The target was a DUF4286 family protein from Actinomycetes, or possibly one domain of it: MTKRRYEILLPAEFNDGRLVMDACPMCVPESLKEVSDTFGAFTFRPDAAVGNWTADGRRYQDRLFALIVDVDDTAEHRAWIAHFKAHLLQRFEQLEIYVTSYPIDVH

The starting design was a 66-residue minibinder: RRERREEKRRKAEKLLRKLAKYARKSPNPQARLLFFYVSFIILQLVDRDIDFDEEEFIFAFRAAIQ

Backbone model:
């Protein structure tokens, strides 16, 4: 009955600077397929965010894709998302992937 | 039949590498979105063991992102 929106930010680049779409063209579509196979729907925004941060006096700019899925708020789905995040960490070679969620009302 | 699906998957990856290059070089602001949408479709074809023509996809994709 209650729906929950999950927002998953995927990097456009690997940590070494290679573009994901060039170095691993299957990485994003496989992630979309996993969500689609499980829940039947998703929203994907390939220009959703640009992150900026400074380290050692240098400016860095990250591009992020947003994968959004709205599902029934169940323990089973929360467990699935946690498992999916683990897959994404491996696939995108990341130490962290930003996953947030919140309850929503769908009208 | 597992081996056939793996060959079709390798064919799909080769095709996607070509499409990614066209999308990256395109001045069309929708090219990246279209690449991801088409790449999702191609994976659905592989999953369903449906044959596809690489040259037809390349031609249609390039026309769409002109």
């Amino acid at each position: 009955m209650t729906k929950r929106r999950y927002e998953i930010l995927l990097p456009a680049e690997f940590n070494d600077g290679r573009l994901v779409m060039d170095a691993c063209p299957m990485c994003v579509p496989e992630s979309l397929k996993e969500v689609s196979d499980t829940f039947g729907a998703f929203t994907f925004r390939p220009d959703a965010a640009v992150g900026n941060w400074t380290a050692d006096g240098r400016r860095y700019q990250d591009r992020l894709f947003a994968l959004i899925v709205d599902v029934d708020d169940t323990a089973e789905h929360r467990a699935w998302i946690a498992h999916f995040k683990a897959h994404l960490l491996q696939r995108f070679e990341q130490l962290e992937i930003y996953v947030t969620s919140y309850p929503i009302d769908v009208h | 039949r597992r081996e056939r699906r793996e060959e079709k998957r390798r064919k799909a990856e080769k095709l996607l590498r070509k499409l990614a290059k066209y999308a990256r070089k395109s001045p069309n602001p929708q090219a990246r979105l279209l690449f991801f949408y088409v790449s999702f479709i191609i994976l659905q074809l592989v999953d369903r063991d449906i044959d596809f023509d690489e040259e037809e996809f390349i031609f249609a994709f390039r026309a769409a992102i002109q």

The site combined a helical stretch of the target (M21, D22, M26, P29, E30, K33, S36 and their neighbours) with strand residues F44, R63 and F65 and loop residues L19, P25, F42 and P46. The binder's first helix lay along target M21 to M26, forming salt bridges from R9 to target E30 and from R24 to target D22. Its second helix presented F36 and F40 to a largely hydrophobic surface, and its D47 paired with target K33.

All structures and effects on binding described here came from computer prediction, not from experiment. Each mutant carried substitutions in the binder and was compared with the baseline, the best design up to that point.

S39→A was predicted to diminish binding. Alanine still touched target P29, as serine had, but binder L16 lost target P25 and binder R17 lost its hydrogen bond to the target's D22 backbone. Removing the hydroxyl may have shifted the first helix.

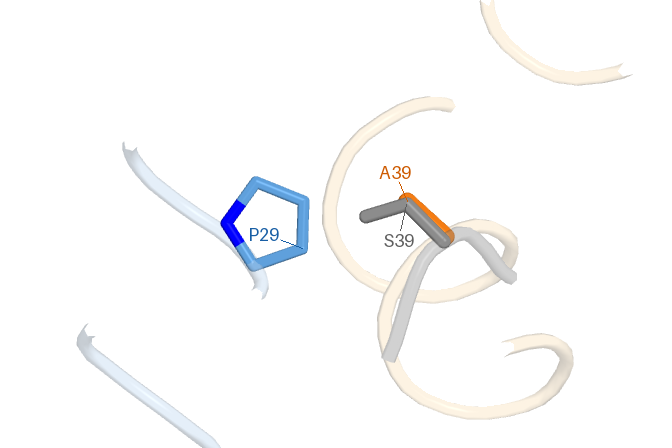
S39→A beside target P29, with the old side chain gray, the new one orange and target residues blue. Only one of the repeated predictions is pictured each time, with dashes for its possible hydrogen bonds; some don't hold up in repeat predictions, and the text doesn't count them.

L33→F/F36→Y/F40→Y left predicted affinity about the same. F33 added a contact with target F44, Y36 exchanged target P46 for M21, and Y40 kept its packing while hydrogen bonding to target S36. The extra bond brought no net benefit in this combination, perhaps because a hydroxyl gives up bonds to water on entering an interface.

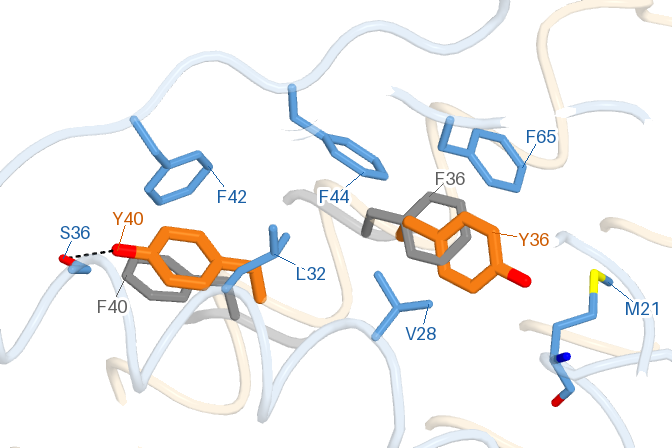
F36→Y and F40→Y among target M21, V28, L32, S36, F42, F44 and F65.

L33→Y alone was expected to make little difference to affinity. Tyrosine rested on target P46 just as leucine had, so the larger ring found no new partner.

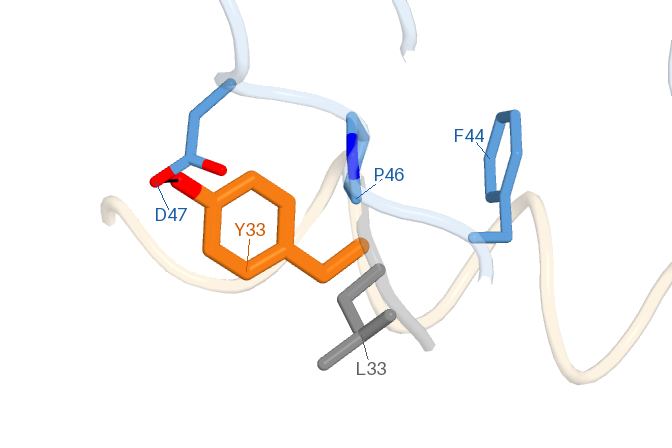
L33→Y near target F44, P46 and D47.

The mutant R17→Q/R24→E/L33→Y was predicted to bind more weakly. Q17 kept target P25 but lost the hydrogen bond to the D22 backbone, while E24 replaced the salt bridge to target D22 with a neighbouring negative charge. Since L33→Y had been neutral alone, the two arginine substitutions were the likely cause, though their shares could not be separated.

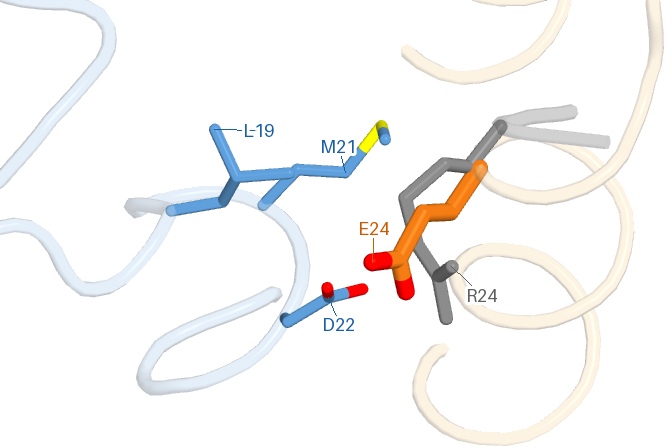
R24→E near target L19, M21 and D22.

With E13→V, predicted binding hardly changed. Valine packed against target M26 in place of glutamate, which suggested that this contact depended on the side chain's carbons more than on its charge.

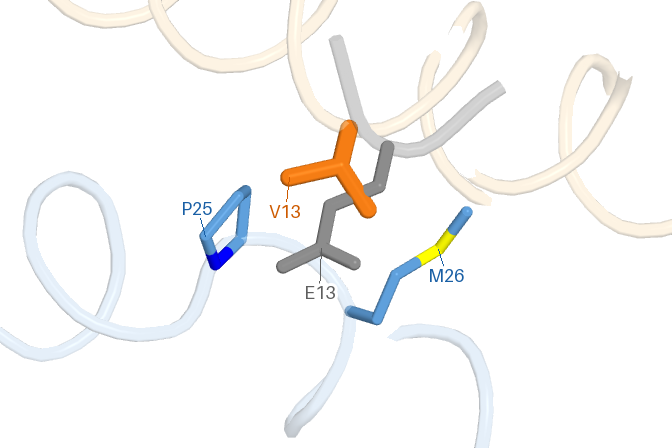
E13→V beside target P25 and M26.

F35→M/F40→V/D47→Q was expected to reduce affinity sharply. The model could not place this mutant reliably, so its contacts were unknown. The substitutions removed a ring from target M21, another from the patch around target L32 and F42, and the charge that paired with target K33. Any of these could have mattered.

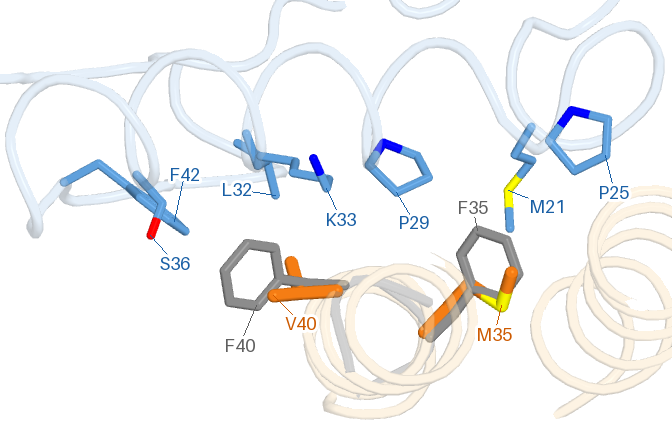
F40→V and F35→M laid onto the baseline's pose, near target M21, L32, K33, S36 and F42.

A20→D/R24→L/F35→W was also predicted to diminish binding greatly, and left the binder's position uncertain. Binder A20 and F35 had both touched target M21. Plausible costs included an acid beside that methionine and the acidic target D22, the loss of the R24 salt bridge, and the bulk of tryptophan.

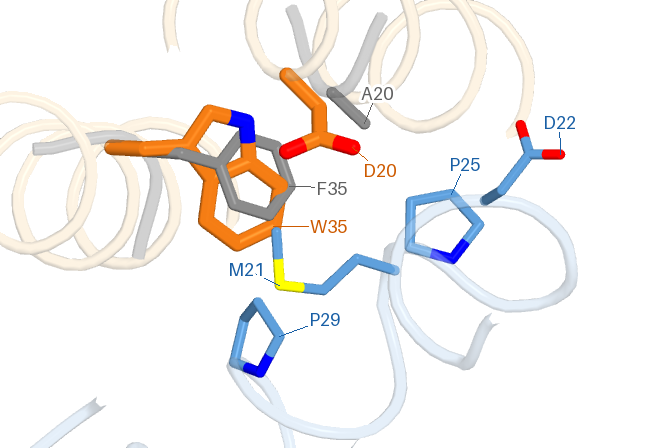
F35→W and A20→D near target M21, D22, P25 and P29.

For R17→K/F36→A/F40→L, expected affinity stayed close to the baseline's. K17 lost the backbone hydrogen bond, A36 retained only target F44 from a broad hydrophobic patch, and L40 kept target K33, S36 and F42 but lost L32. Meanwhile, binder L16 and F35 reached target P29, and binder Y37 reached target F42. This repacking may have compensated for the smaller side chains.

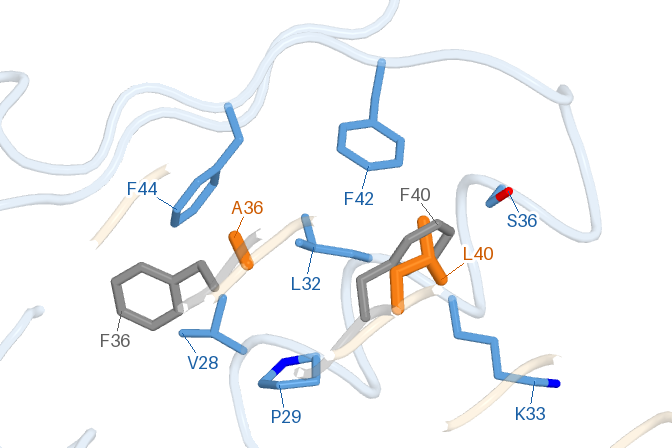
F40→L and F36→A among target V28, P29, L32, K33, S36, F42 and F44.

E13→L/R32→M/L43→Q was predicted to bind more weakly, and no dependable arrangement of the complex emerged. Methionine removed a positive charge near target R63, which should in principle help. Glutamine, however, put a polar amide where leucine had touched target M26, P29 and E30. The responsible substitution could not be identified.

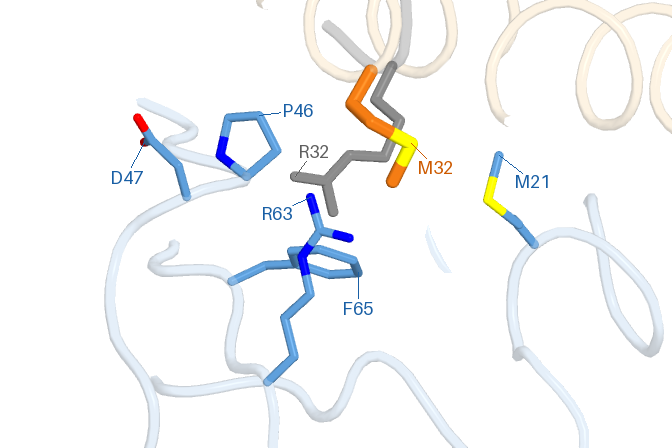
R32→M near target M21, P46, D47, R63 and F65.

A reduction in affinity was expected for R32→G/F35→G/F40→A, whose placement was again unresolved. It stripped away two side chains that touched target M21 and the ring that lay against target F42. Glycines also tend to destabilize helices, so the binder's fold may have suffered too.

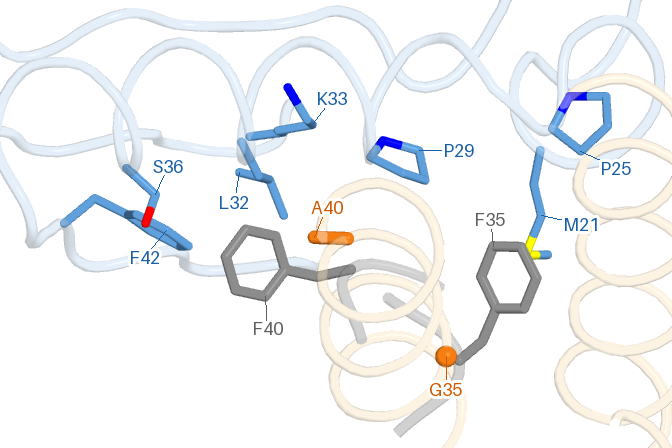
F40→A and F35→G near target M21, P29, L32, K33, S36 and F42.

S39→F on its own was predicted to diminish binding severely. The model found no convincing way to seat the binder. Serine had sat directly against target P29, and a phenyl ring probably could not fit in that space.

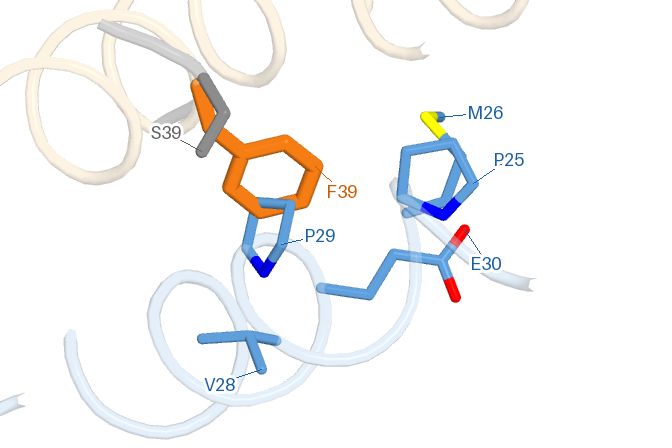
S39→F laid onto the baseline's pose, near target P25, M26, V28, P29 and E30.

L33→F was expected to leave affinity essentially unchanged. Like leucine and tyrosine, phenylalanine contacted only target P46, consistent with a tolerant position at the edge of the interface.

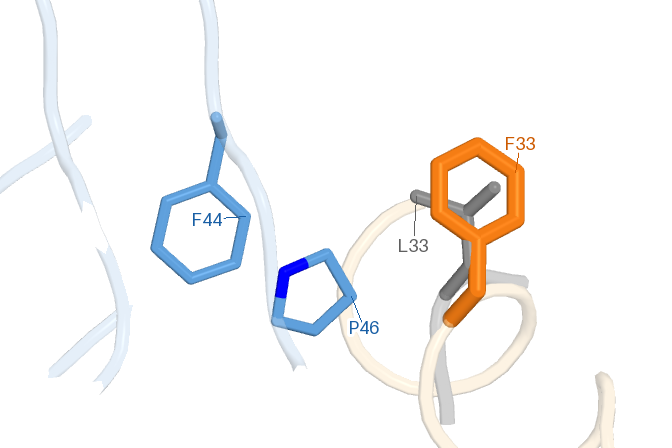
L33→F beside target F44 and P46.

The single mutant F40→N was predicted to bind much more weakly, with no trustworthy bound structure. Phenylalanine had covered target L32, K33, S36 and F42, and a short polar amide was presumably a poor match for that surface. Tyrosine and leucine, both tolerated in combinations, had preserved substantial hydrophobic bulk there.

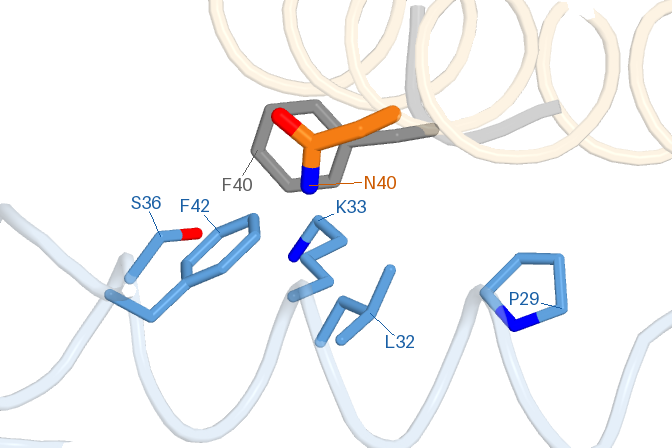
F40→N near target P29, L32, K33, S36 and F42.

L43→A was predicted to boost binding greatly, and this mutant became the baseline. Leucine had touched target M26, P29 and E30, whereas alanine touched only P29. The lost contacts did not themselves explain the gain. One possibility was that leucine had crowded the target's helix, and a methyl group let the surfaces settle together.

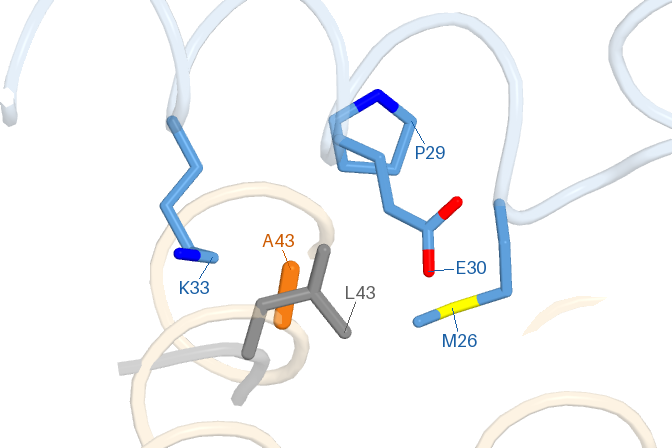
L43→A facing target M26, P29, E30 and K33.

On this baseline, E13→N was expected to reduce affinity substantially. Glutamate had packed against target P25 and M26, but asparagine only grazed them. New contacts from binder L16 to target M26 and from binder R17 to the target's A23 backbone did not make up the difference. Asparagine offers less nonpolar surface than glutamate or valine and forms helices poorly, and either property could have contributed.

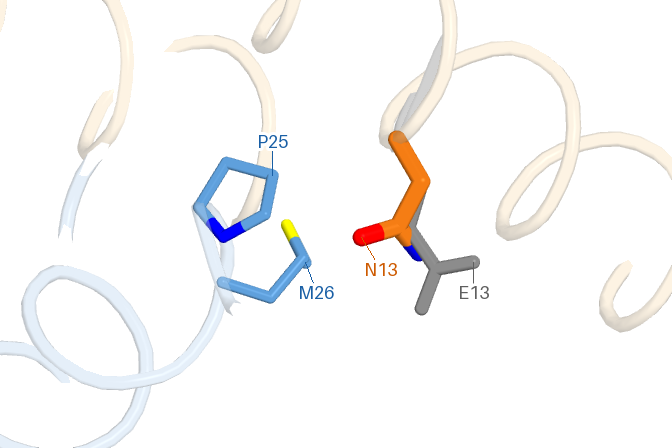
E13→N beside target P25 and M26.

A23→V/L33→S/F35→Y was expected to enhance affinity, and all three substitutions were carried forward. V23 made no lasting contact where alanine had brushed target M21, S33 largely withdrew from target P46, and Y35 lay against target M21 as phenylalanine had. These contacts offered no clear reason for the improvement.

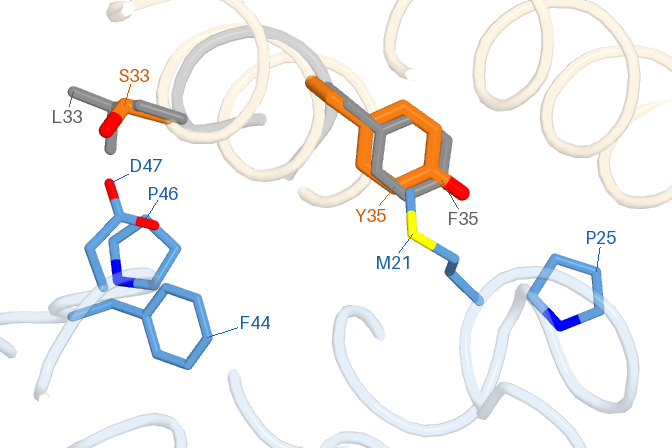
F35→Y and L33→S near target M21, P25, F44, P46 and D47.

A12→M was predicted to bind far more weakly. Alanine had only just reached target M26, whereas methionine packed against both M26 and P29. At the same time, binder A43 lost its contact with target P29, suggesting that the longer side chain had wedged the second helix away.

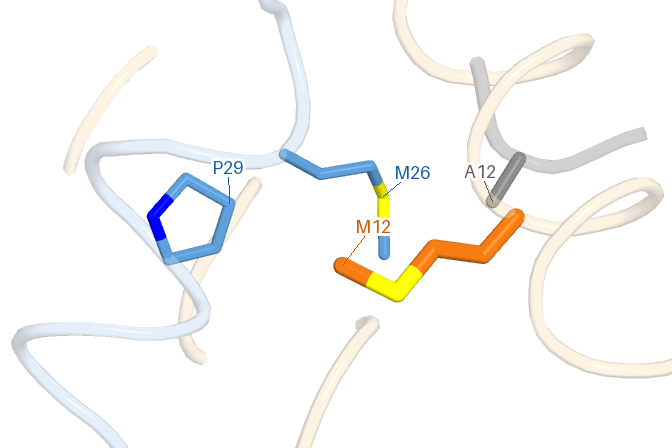
A12→M beside target M26 and P29.

A20→H/R32→L/S39→A was predicted to bind more tightly and became the baseline. H20 kept the contact with target M21 and added a hydrogen bond to target D22. L32 gave up arginine's hydrogen bond to the target's P46 backbone, but packed against M21 and P46 and removed the positive charge near target R63. A39 stayed on target P29, while binder A12 and V46 gained packing against target M26. No substitution could be credited individually. S39→A, unfavourable in the starting design, was either outweighed here or better suited to its new surroundings.

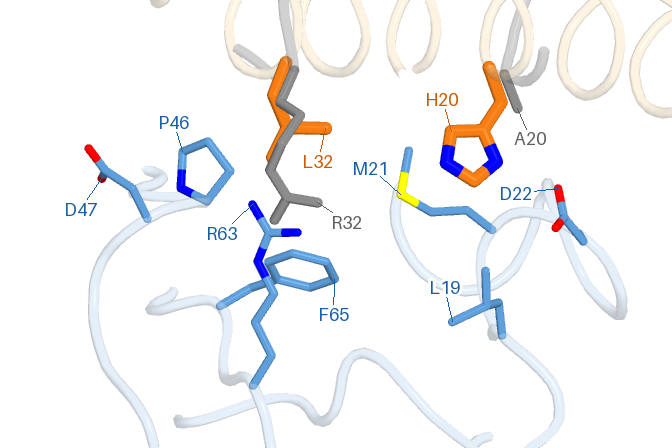
R32→L and A20→H near target L19, M21, D22, P46, D47, R63 and F65.

L16→E/R24→T/S33→A was expected to reduce affinity markedly, and the complex could not be modelled with confidence. Glutamate put a charge where leucine had packed against target P25, and threonine could not preserve the salt bridge to target D22. These seemed likelier causes than the substitution at the tolerant position 33.

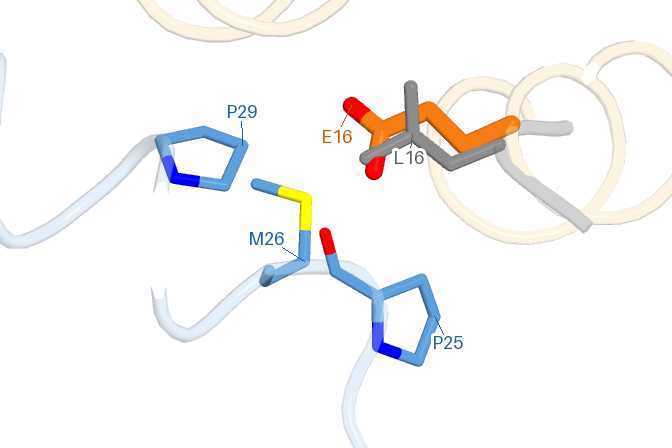
L16→E near target P25, M26 and P29.

The best design overall combined A20→H/A23→V/R32→L/L33→S/F35→Y/S39→A/L43→A. It had a confidently modelled interface and was predicted to bind much more tightly than the starting design: RRERREEKRRKAEKLLRKLHKYVRKSPNPQALSLYFYVAFIIAQLVDRDIDFDEEEFIFAFRAAIQ

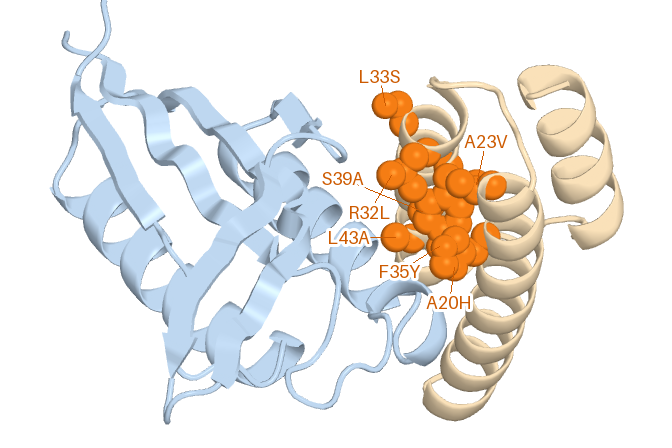
The final complex, with the target pale blue, the binder pale orange and side chains that differ from the start as orange spheres.

For this target, the predictions favoured small binder side chains facing M26 and P29. Alanine at 43 gave the clearest gain, while methionine at 12 and phenylalanine at 39 were costly. Binder position 40 called for a sizeable hydrophobic side chain against target F42 and its neighbours, and asparagine was one to avoid. Binder F36 covered target V28, F44, P46 and F65, although alanine was tolerated there in one repacked combination. Position 33 was permissive.

Around target M21 and D22, the favoured binder had H20, L32 and Y35, together with the hydrogen bond from R17 and the salt bridge from R24. Every mutant that replaced R24 fared worse, though always with other substitutions present. Against target P25 and M26, the predictions supported leucine at binder position 16 and glutamate or valine, rather than asparagine, at 13. The best design also kept its salt bridges from R9 to target E30 and from D47 to target K33, neither of which was tested alone.